# Fitting a minibinder to a RimI-like acetylase

How does a small protein hold on to a surface where charged groups lie among aromatic rings and aliphatic side chains? Covering a greasy patch releases water, but covering a charge is costly unless a new partner replaces the water it loses. That is the problem posed by our target, a ribosomal protein S18 acetylase RimI-like enzyme from Kribbella.

The target sequence: MTIIHLEMTSPDQLVPGNPPPSSLELTEVGPEAAAEIGDLYRQTWEPLATGGRLTWSDGQWADELAPPTIHTWVATVHGDAAGFAELSVEPEGVVGIVVFGLVPTYQGRGFGAAFLTEVIRTAWTLADPTTRVWLQTSSTDHPHALPNYRRRGFQILKRTS

Our starting binder, 63 residues long: MKNYKVLQWKEYPDLDGNHTLYRFWLQDPDDKDLIWILRIKIDKETGEVSVMFYLHGPPEVEQ

In silico complex, binder last:
């Protein structure tokens, strides 16, 4: 498995995606959403047979979501939970997009570009100031993931095996 | 045995009224951009301890 490291070092590097094909809403959630987040995670990565959190209980998810430096958004399309993103505020203005994904129903339909655009915009507001946004993906992630990240303006730093 | 570097750690002494949580961000010794999370949760009444250690980042294959 190869880990691909990406970064953005200025908000001006963001290349916005096309608008979503239908209304996409983001709602910030906390540990109260542990069951929903765990379910979204499993729907997204269980079909790829990849994901270090596939076996997490609701309690383990709640503990992940609880720290005030962890910011988690659920994306919804007409009230349907479509995916989520987990962001981490780290020292010196670094923000990580730790988890980002859409469930299979909403993959390949134009929602990924719009969702990632809003997640990146959010990342640039989370620190005072945000100096760097990082993201990592594996070679076993969804085949559209890396192209989407690059089209939004992320630059590949390195690959780690 | 690997030697991880602690980048930061936080204590949440009243996570849900019953638990204290410690969270450590650990730098991988072989990849400085790879971060691991060590979480320790302590039940205040019983002293029971739960420990988790996992990658802070991309999906990985479970083995």
């Amino acid at each position: 498995m190869t880990i691909i490291h990406l970064e953005m070092t200025s908000p001006d590097q963001l290349v916005p995606g096309n608008p979503p094909p239908s209304s996409l809403e983001l709602t910030e959630v906390g540990p109260e959403a542990a069951a929903e987040i765990g379910d979204l995670y499993r729907q997204t990565w269980e079909p790829l047979a990849t994901g270090g959190r596939l076996t997490w209980s609701d309690g383990q998810w709640a503990d992940e979501l609880a720290p005030p430096t962890i910011h988690t958004w659920v994306a919804t399309v007409h009230g349907d939970a479509a995916g989520f993103a987990e962001l981490s505020v780290e020292p010196e203005g670094v923000v990580g997009i730790v988890v980002f994904g859409l469930v299979p129903t909403y993959q390949g339909r134009g929602f990924g570009a719009a969702f990632l655009t809003e997640v990146i915009r959010t990342a640039w507001t989370l620190a005072d100031p945000t100096t760097r946004v990082w993201l990592q993906t594996s070679s076993t992630d969804h085949p559209h993931a890396l192209p989407n990240y690059r089209r939004r303006g992320f630059q590949i730093l390195k690959r780690t095996s | 045995m690997k030697n991880y570097k602690v980048l930061q750690w936080k204590e949440y002494p009243d996570l849900d009224g019953n638990h204290t949580l410690y969270r450590f961000w650990l730098q991988d010794p072989d990849d400085k951009d790879l971060i691991w999370i060590l979480r320790i949760k302590i039940d205040k009444e019983t002293g029971e301890v739960s420990v988790m250690f996992y990658l802070h980042g991309p999906p990985e294959v479970e083995q």

All structures and binding effects here are model predictions, and experiments might tell a different story. Each step mutates the template, meaning the best design so far.

## 1. K41Y/V61Q

On the binder's third strand, K41 forms a salt bridge with target D63, while loop residue V61 grazes target M1, A49 and T50. Suppose we introduce K41Y/V61Q. What happens to binding?

It is predicted to weaken sharply, so we keep the template. The variant has no reliable placement on the target. Losing the charge pair may contribute, but we cannot separate the two mutations.

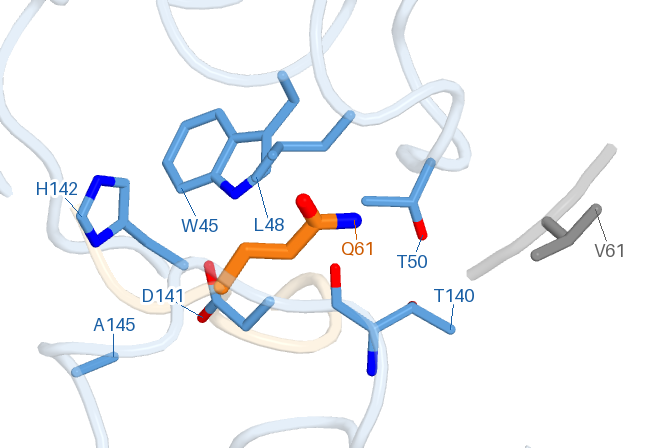
V61Q, with the old side chain gray, the new one orange, and target residues including W45, T50 and D141 blue. Here and below, any dashes link polar atoms that lie close in one sampled model; the description keeps to bonds found in a majority of the models.

## 2. Y12K/I35Y

Binder Y12, on the first strand, rests against target P67 and P68; I35, on the third, has no lasting partner. Is it true that Y12K/I35Y leaves binding unaffected?

No, predicted binding drops steeply, and the template stands. No convincing complex emerges. Lysine may replace a ring poorly against prolines, or tyrosine at 35 may disturb the binder's sheet.

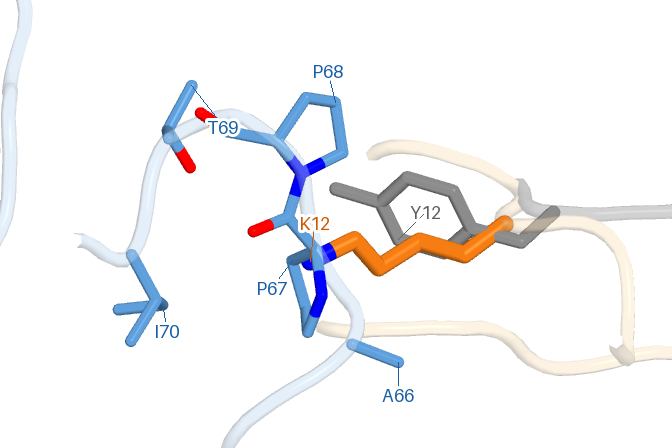
Y12K beside target A66, P67 and P68.

## 3. W25L/E62Q

The binder's W25, on the second strand, skims target S88 and E90, and its E62, near the chain's end, skims G51, G52 and L54. Does W25L/E62Q gain or lose affinity?

It gains predicted affinity and becomes the template. L25 lies against target E90, while Q62 finds no steady partner. Elsewhere, binder Q8 and Y12 gain hydrogen bonds to the target backbone at V89 and D63, respectively. Perhaps a smaller side chain lets the sheet settle closer, though either mutation could be responsible.

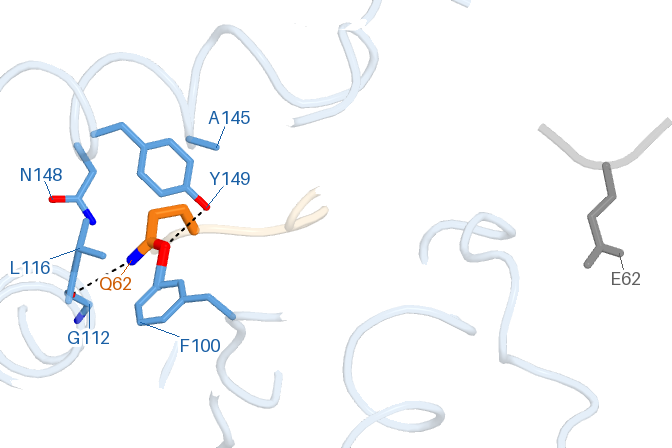
E62Q with target F100, A145 and Y149.

## 4. D31Y/L55S

Binder loop residue D31 pairs with target K158, and L55, on the fourth strand, brushes target I3, R53 and Q136. What do you predict D31Y/L55S does to complex formation?

Complex formation is predicted to be disfavoured, so neither mutation stays. The binder shifts, with Y31 only grazing target M1 and S55 making no persistent contact. Both backbone bonds gained in step 3 disappear. The broken salt bridge is a plausible cause, but serine also suits a strand less well than leucine.

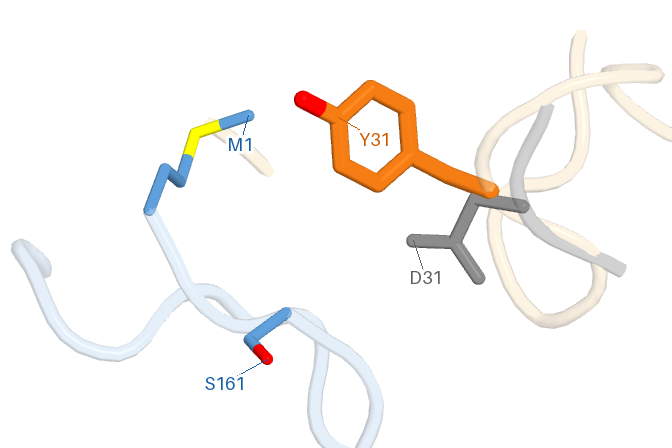
D31Y with target M1 and S161.

## 5. Q8G/Q62E

On the binder's first strand, Q8 bonds to the backbone of target V89 and leans on P91; binder Q62 has no regular contact. If we make Q8G/Q62E, how does binding respond?

It probably weakens a great deal, and we retain the template. G8 hardly reaches target P91, and E62 just brushes A49. Glycine removes a hydrogen-bonding side chain and may loosen the strand, although the restored charge at 62 could share the blame.

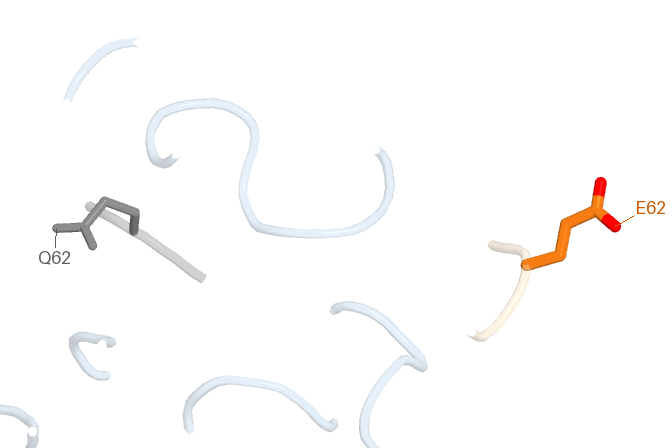
Q62E, with no target residue near enough to draw.

## 6. R23K/R39N

Binder R23 and R39, on the second and third strands, both form salt bridges with target E64. R23 also touches P67 and I70, and R39 bonds to the backbone of Q60. Would binding survive R23K/R39N unchanged?

No, it is predicted to fall heavily, and the pair is dropped. The binder finds no dependable orientation. Lysine keeps the charge but lacks arginine's broad hydrogen-bonding head, and asparagine gives up both charge and reach; either loss could matter.

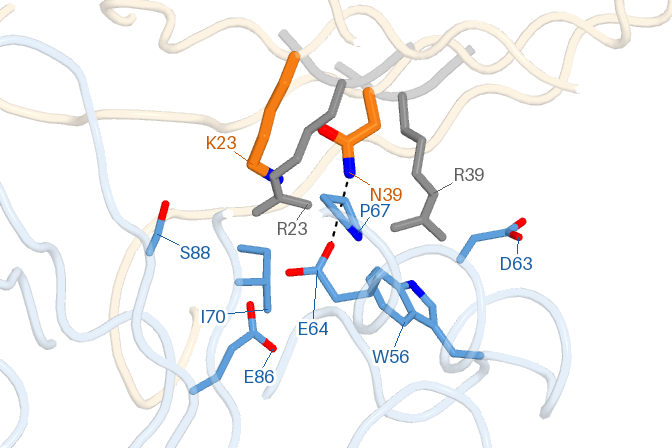
R23K/R39N facing target D63, E64, P67 and I70.

## 7. D14S

D14 sits in a binder loop, in glancing contact with target D63. Does D14S gain or lose affinity against the template?

It gains, by prediction, and we carry it forward. S14 still only grazes D63, while binder L34 now meets target I3. The local contacts explain little, but removing a negative charge near another plausibly eases repulsion.

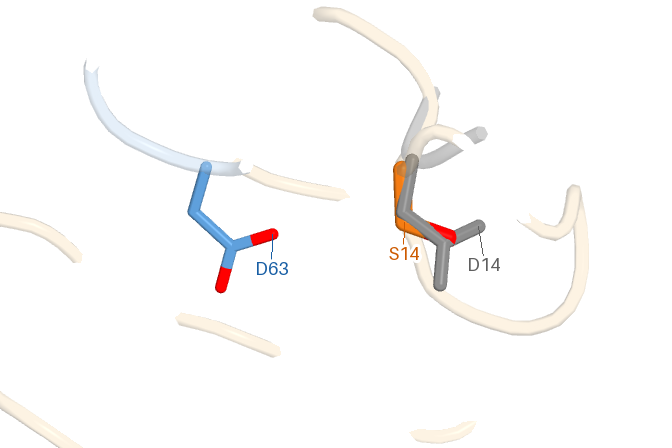
D14S near target D63.

## 8. K10Q/V61F

Binder K10, on the first strand, rests on target T69. V61 now touches target Y149 and shares a backbone hydrogen bond with F100. What should K10Q/V61F do to complex formation?

It is predicted to make little difference, so the template stays. Q10 hydrogen-bonds to T69, whereas F61 leaves its partners and merely skims target M1. A gain may offset a loss, or neither may count for much.

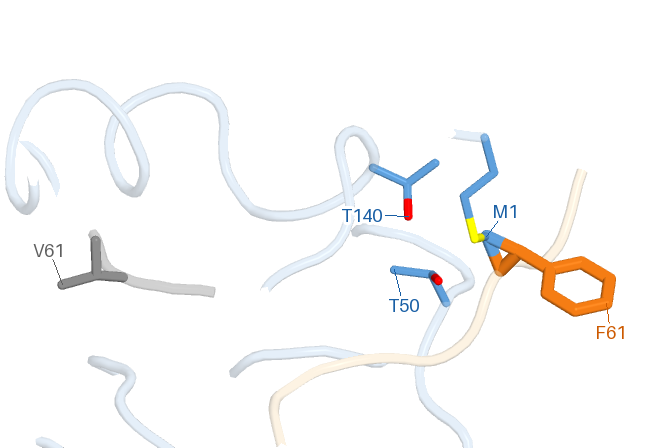
V61F with target M1, T50 and T140.

## 9. L7A/L21Y

The binder's first-strand L7 scarcely meets target P91, and its second-strand L21 lies against D63. Suppose we try L7A/L21Y. What becomes of binding?

It is expected to weaken severely, and we keep neither mutation. With no trustworthy complex to inspect, we can only speculate that tyrosine crowds the region around D63 or that alanine destabilizes the strand.

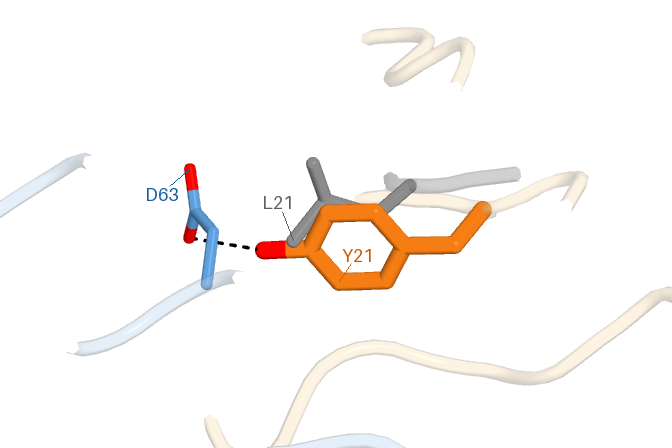
L21Y beside target D63.

## 10. H56Y

Binder loop residue H56 nestles against target G96, V98 and W134, hydrogen-bonding to E90 and, through its backbone, to Q136. Is it true that H56Y, one ring for another, leaves binding alone?

No, computed binding drops dramatically, and histidine stays. The variant cannot be placed with confidence. This lone mutation suggests a snug site, where histidine can bond to E90 but the longer tyrosine does not fit.

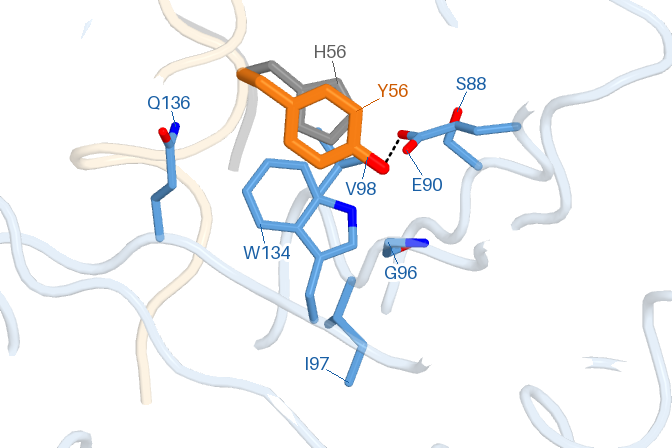
H56Y among target E90, V98, W134 and Q136.

## 11. L7R/P58Y

Binder L7 still grazes target P91, while loop residue P58 sits against target V98, V99 and Q136. Does affinity rise or fall with L7R/P58Y?

Predicted affinity rises, giving us a new template. R7 lightly touches target P91 and E92, and Y58 lies on M1 and I3. Binder H56 adds a hydrogen bond to target S88. The ring may benefit from covering nonpolar side chains, and arginine from nearby acids, but neither is tested alone.

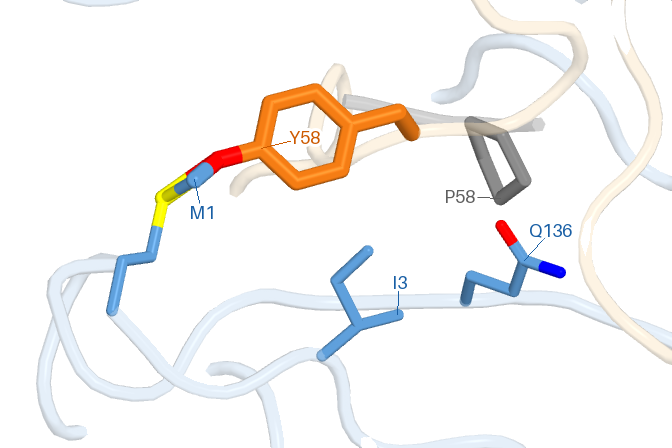
P58Y with target M1, I3 and Q136.

## 12. K41R/V61K

Binder K41 pairs with target D63, and V61 rests against target Y149. What outcome do you expect for complex formation with K41R/V61K?

It is predicted to be strongly disfavoured, and the template holds. Yet R41 keeps the salt bridge, and K61 bonds to the target backbone at I97, V98 and Q136. Binder D31 and H56 lose their bonds to T160 and S88. The contacts give no clear explanation, though placing lysine's charge among target I97, F100 and Y149 may be costly.

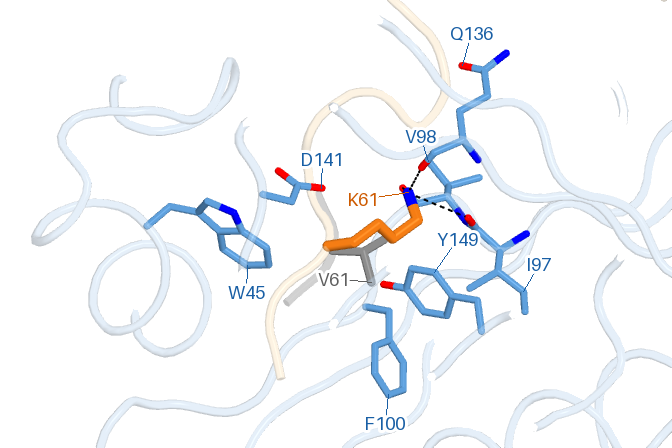
V61K among target I97, V98, F100 and Y149.

## 13. L25E

Binder L25 lies against target E90. Suppose L25E puts an acid there. What happens to binding?

Probably very little, and we keep leucine. E25 does sit close to the like charge of E90, but binder R7 now forms a salt bridge with E90, which may compensate.

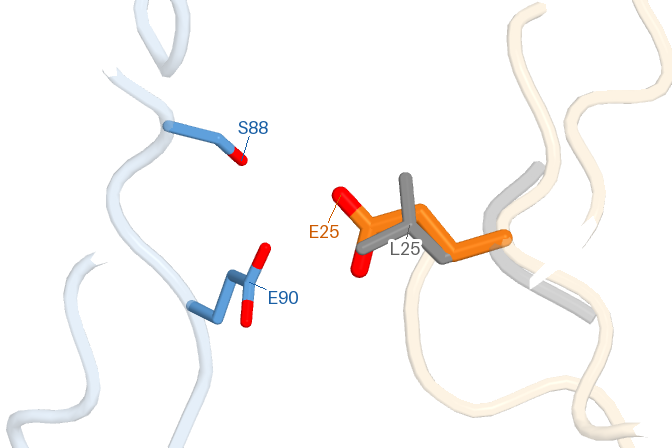
L25E beside target S88 and E90.

## 14. L15R

L15, in a binder loop, leans on target P31 and E32. Is binding indifferent to L15R?

Yes, it is predicted to be essentially unaffected, and the template is unchanged. R15 touches the same residues, so its aliphatic stem presumably does leucine's job.

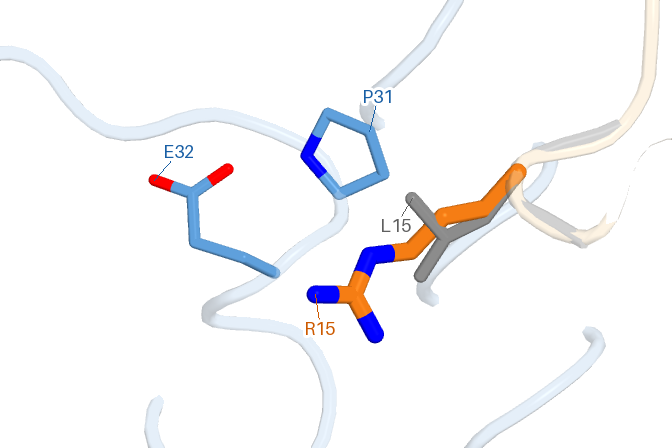
L15R against target P31 and E32.

## 15. D31F

Binder D31 makes a salt bridge with target K158 and a hydrogen bond to T160. Does D31F gain or lose affinity?

It loses a great deal of predicted affinity, so aspartate remains. F31 makes no sustained contact with the target. As with tyrosine in step 4, a ring apparently cannot replace a carboxylate beside K158, and here no second mutation clouds the comparison.

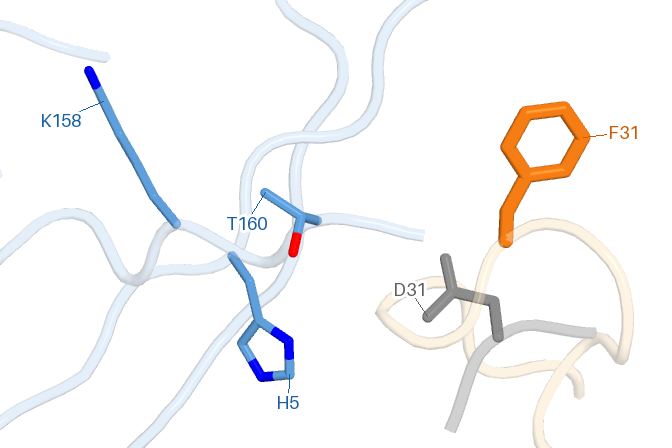
D31F with target H5, K158 and T160.

## 16. L21R/G57T

Binder L21 rests on target D63, and loop residue G57 skims target V98, W134 and Q136. How should L21R/G57T affect complex formation?

It is predicted to be heavily disfavoured, and we keep the template. No credible bound arrangement appears. Arginine might crowd position 21 despite its complementary charge, or the loop may need glycine's small size and flexibility.

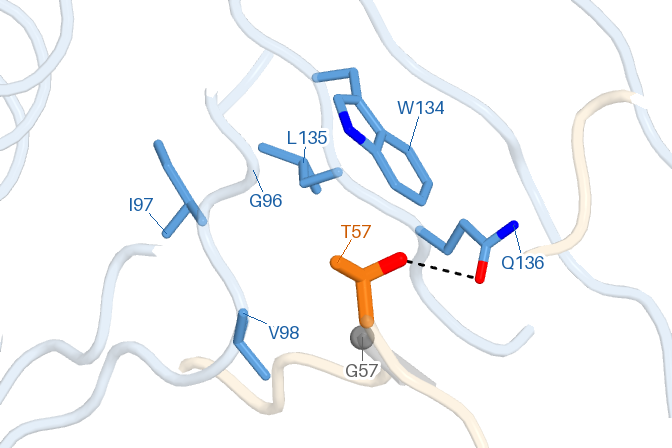
G57T near target V98, W134 and Q136.

## What this target wants

The best design comes from step 11. It carries L7R/D14S/W25L/P58Y/E62Q and is predicted to bind far better than the start.

Its sequence: MKNYKVRQWKEYPSLDGNHTLYRFLLQDPDDKDLIWILRIKIDKETGEVSVMFYLHGYPEVQQ

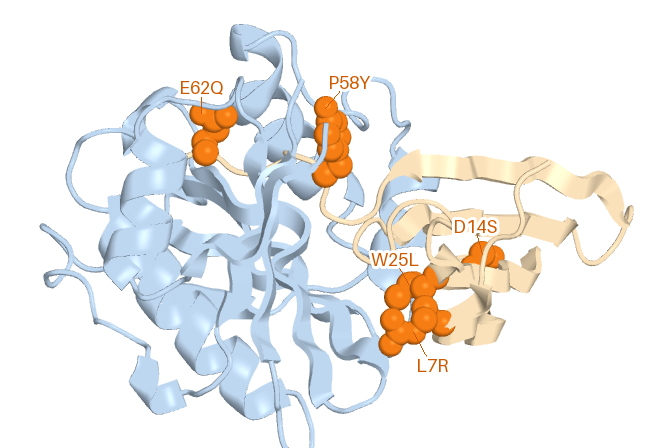
The whole final complex, with the target pale blue, the binder pale orange and side chains that differ from the start as orange spheres.

The predictions favour a binder that answers the target's charges locally. The clearest evidence supports aspartate at binder position 31, facing target K158 and T160; histidine at 56, between target E90 and W134; and neutral serine in place of an acid at 14, near target D63.

Paired mutations argue less directly for keeping binder R23, R39 and K41 against target D63 and E64, Q8 and Y12 bonded to the target backbone, and leucine at 21 with glycine at 57. The predictions also favour binder L25 with Q62, and R7 with Y58, as pairs. Position 15 tolerates arginine, and position 25 glutamate.

What should we avoid? The predictions disfavour aromatic rings at binder position 31, tyrosine at 56 and, less certainly, glutamine or lysine at 61. They also caution against judging a mutation by its new hydrogen bonds alone, since a variant can make new ones and still fare much worse.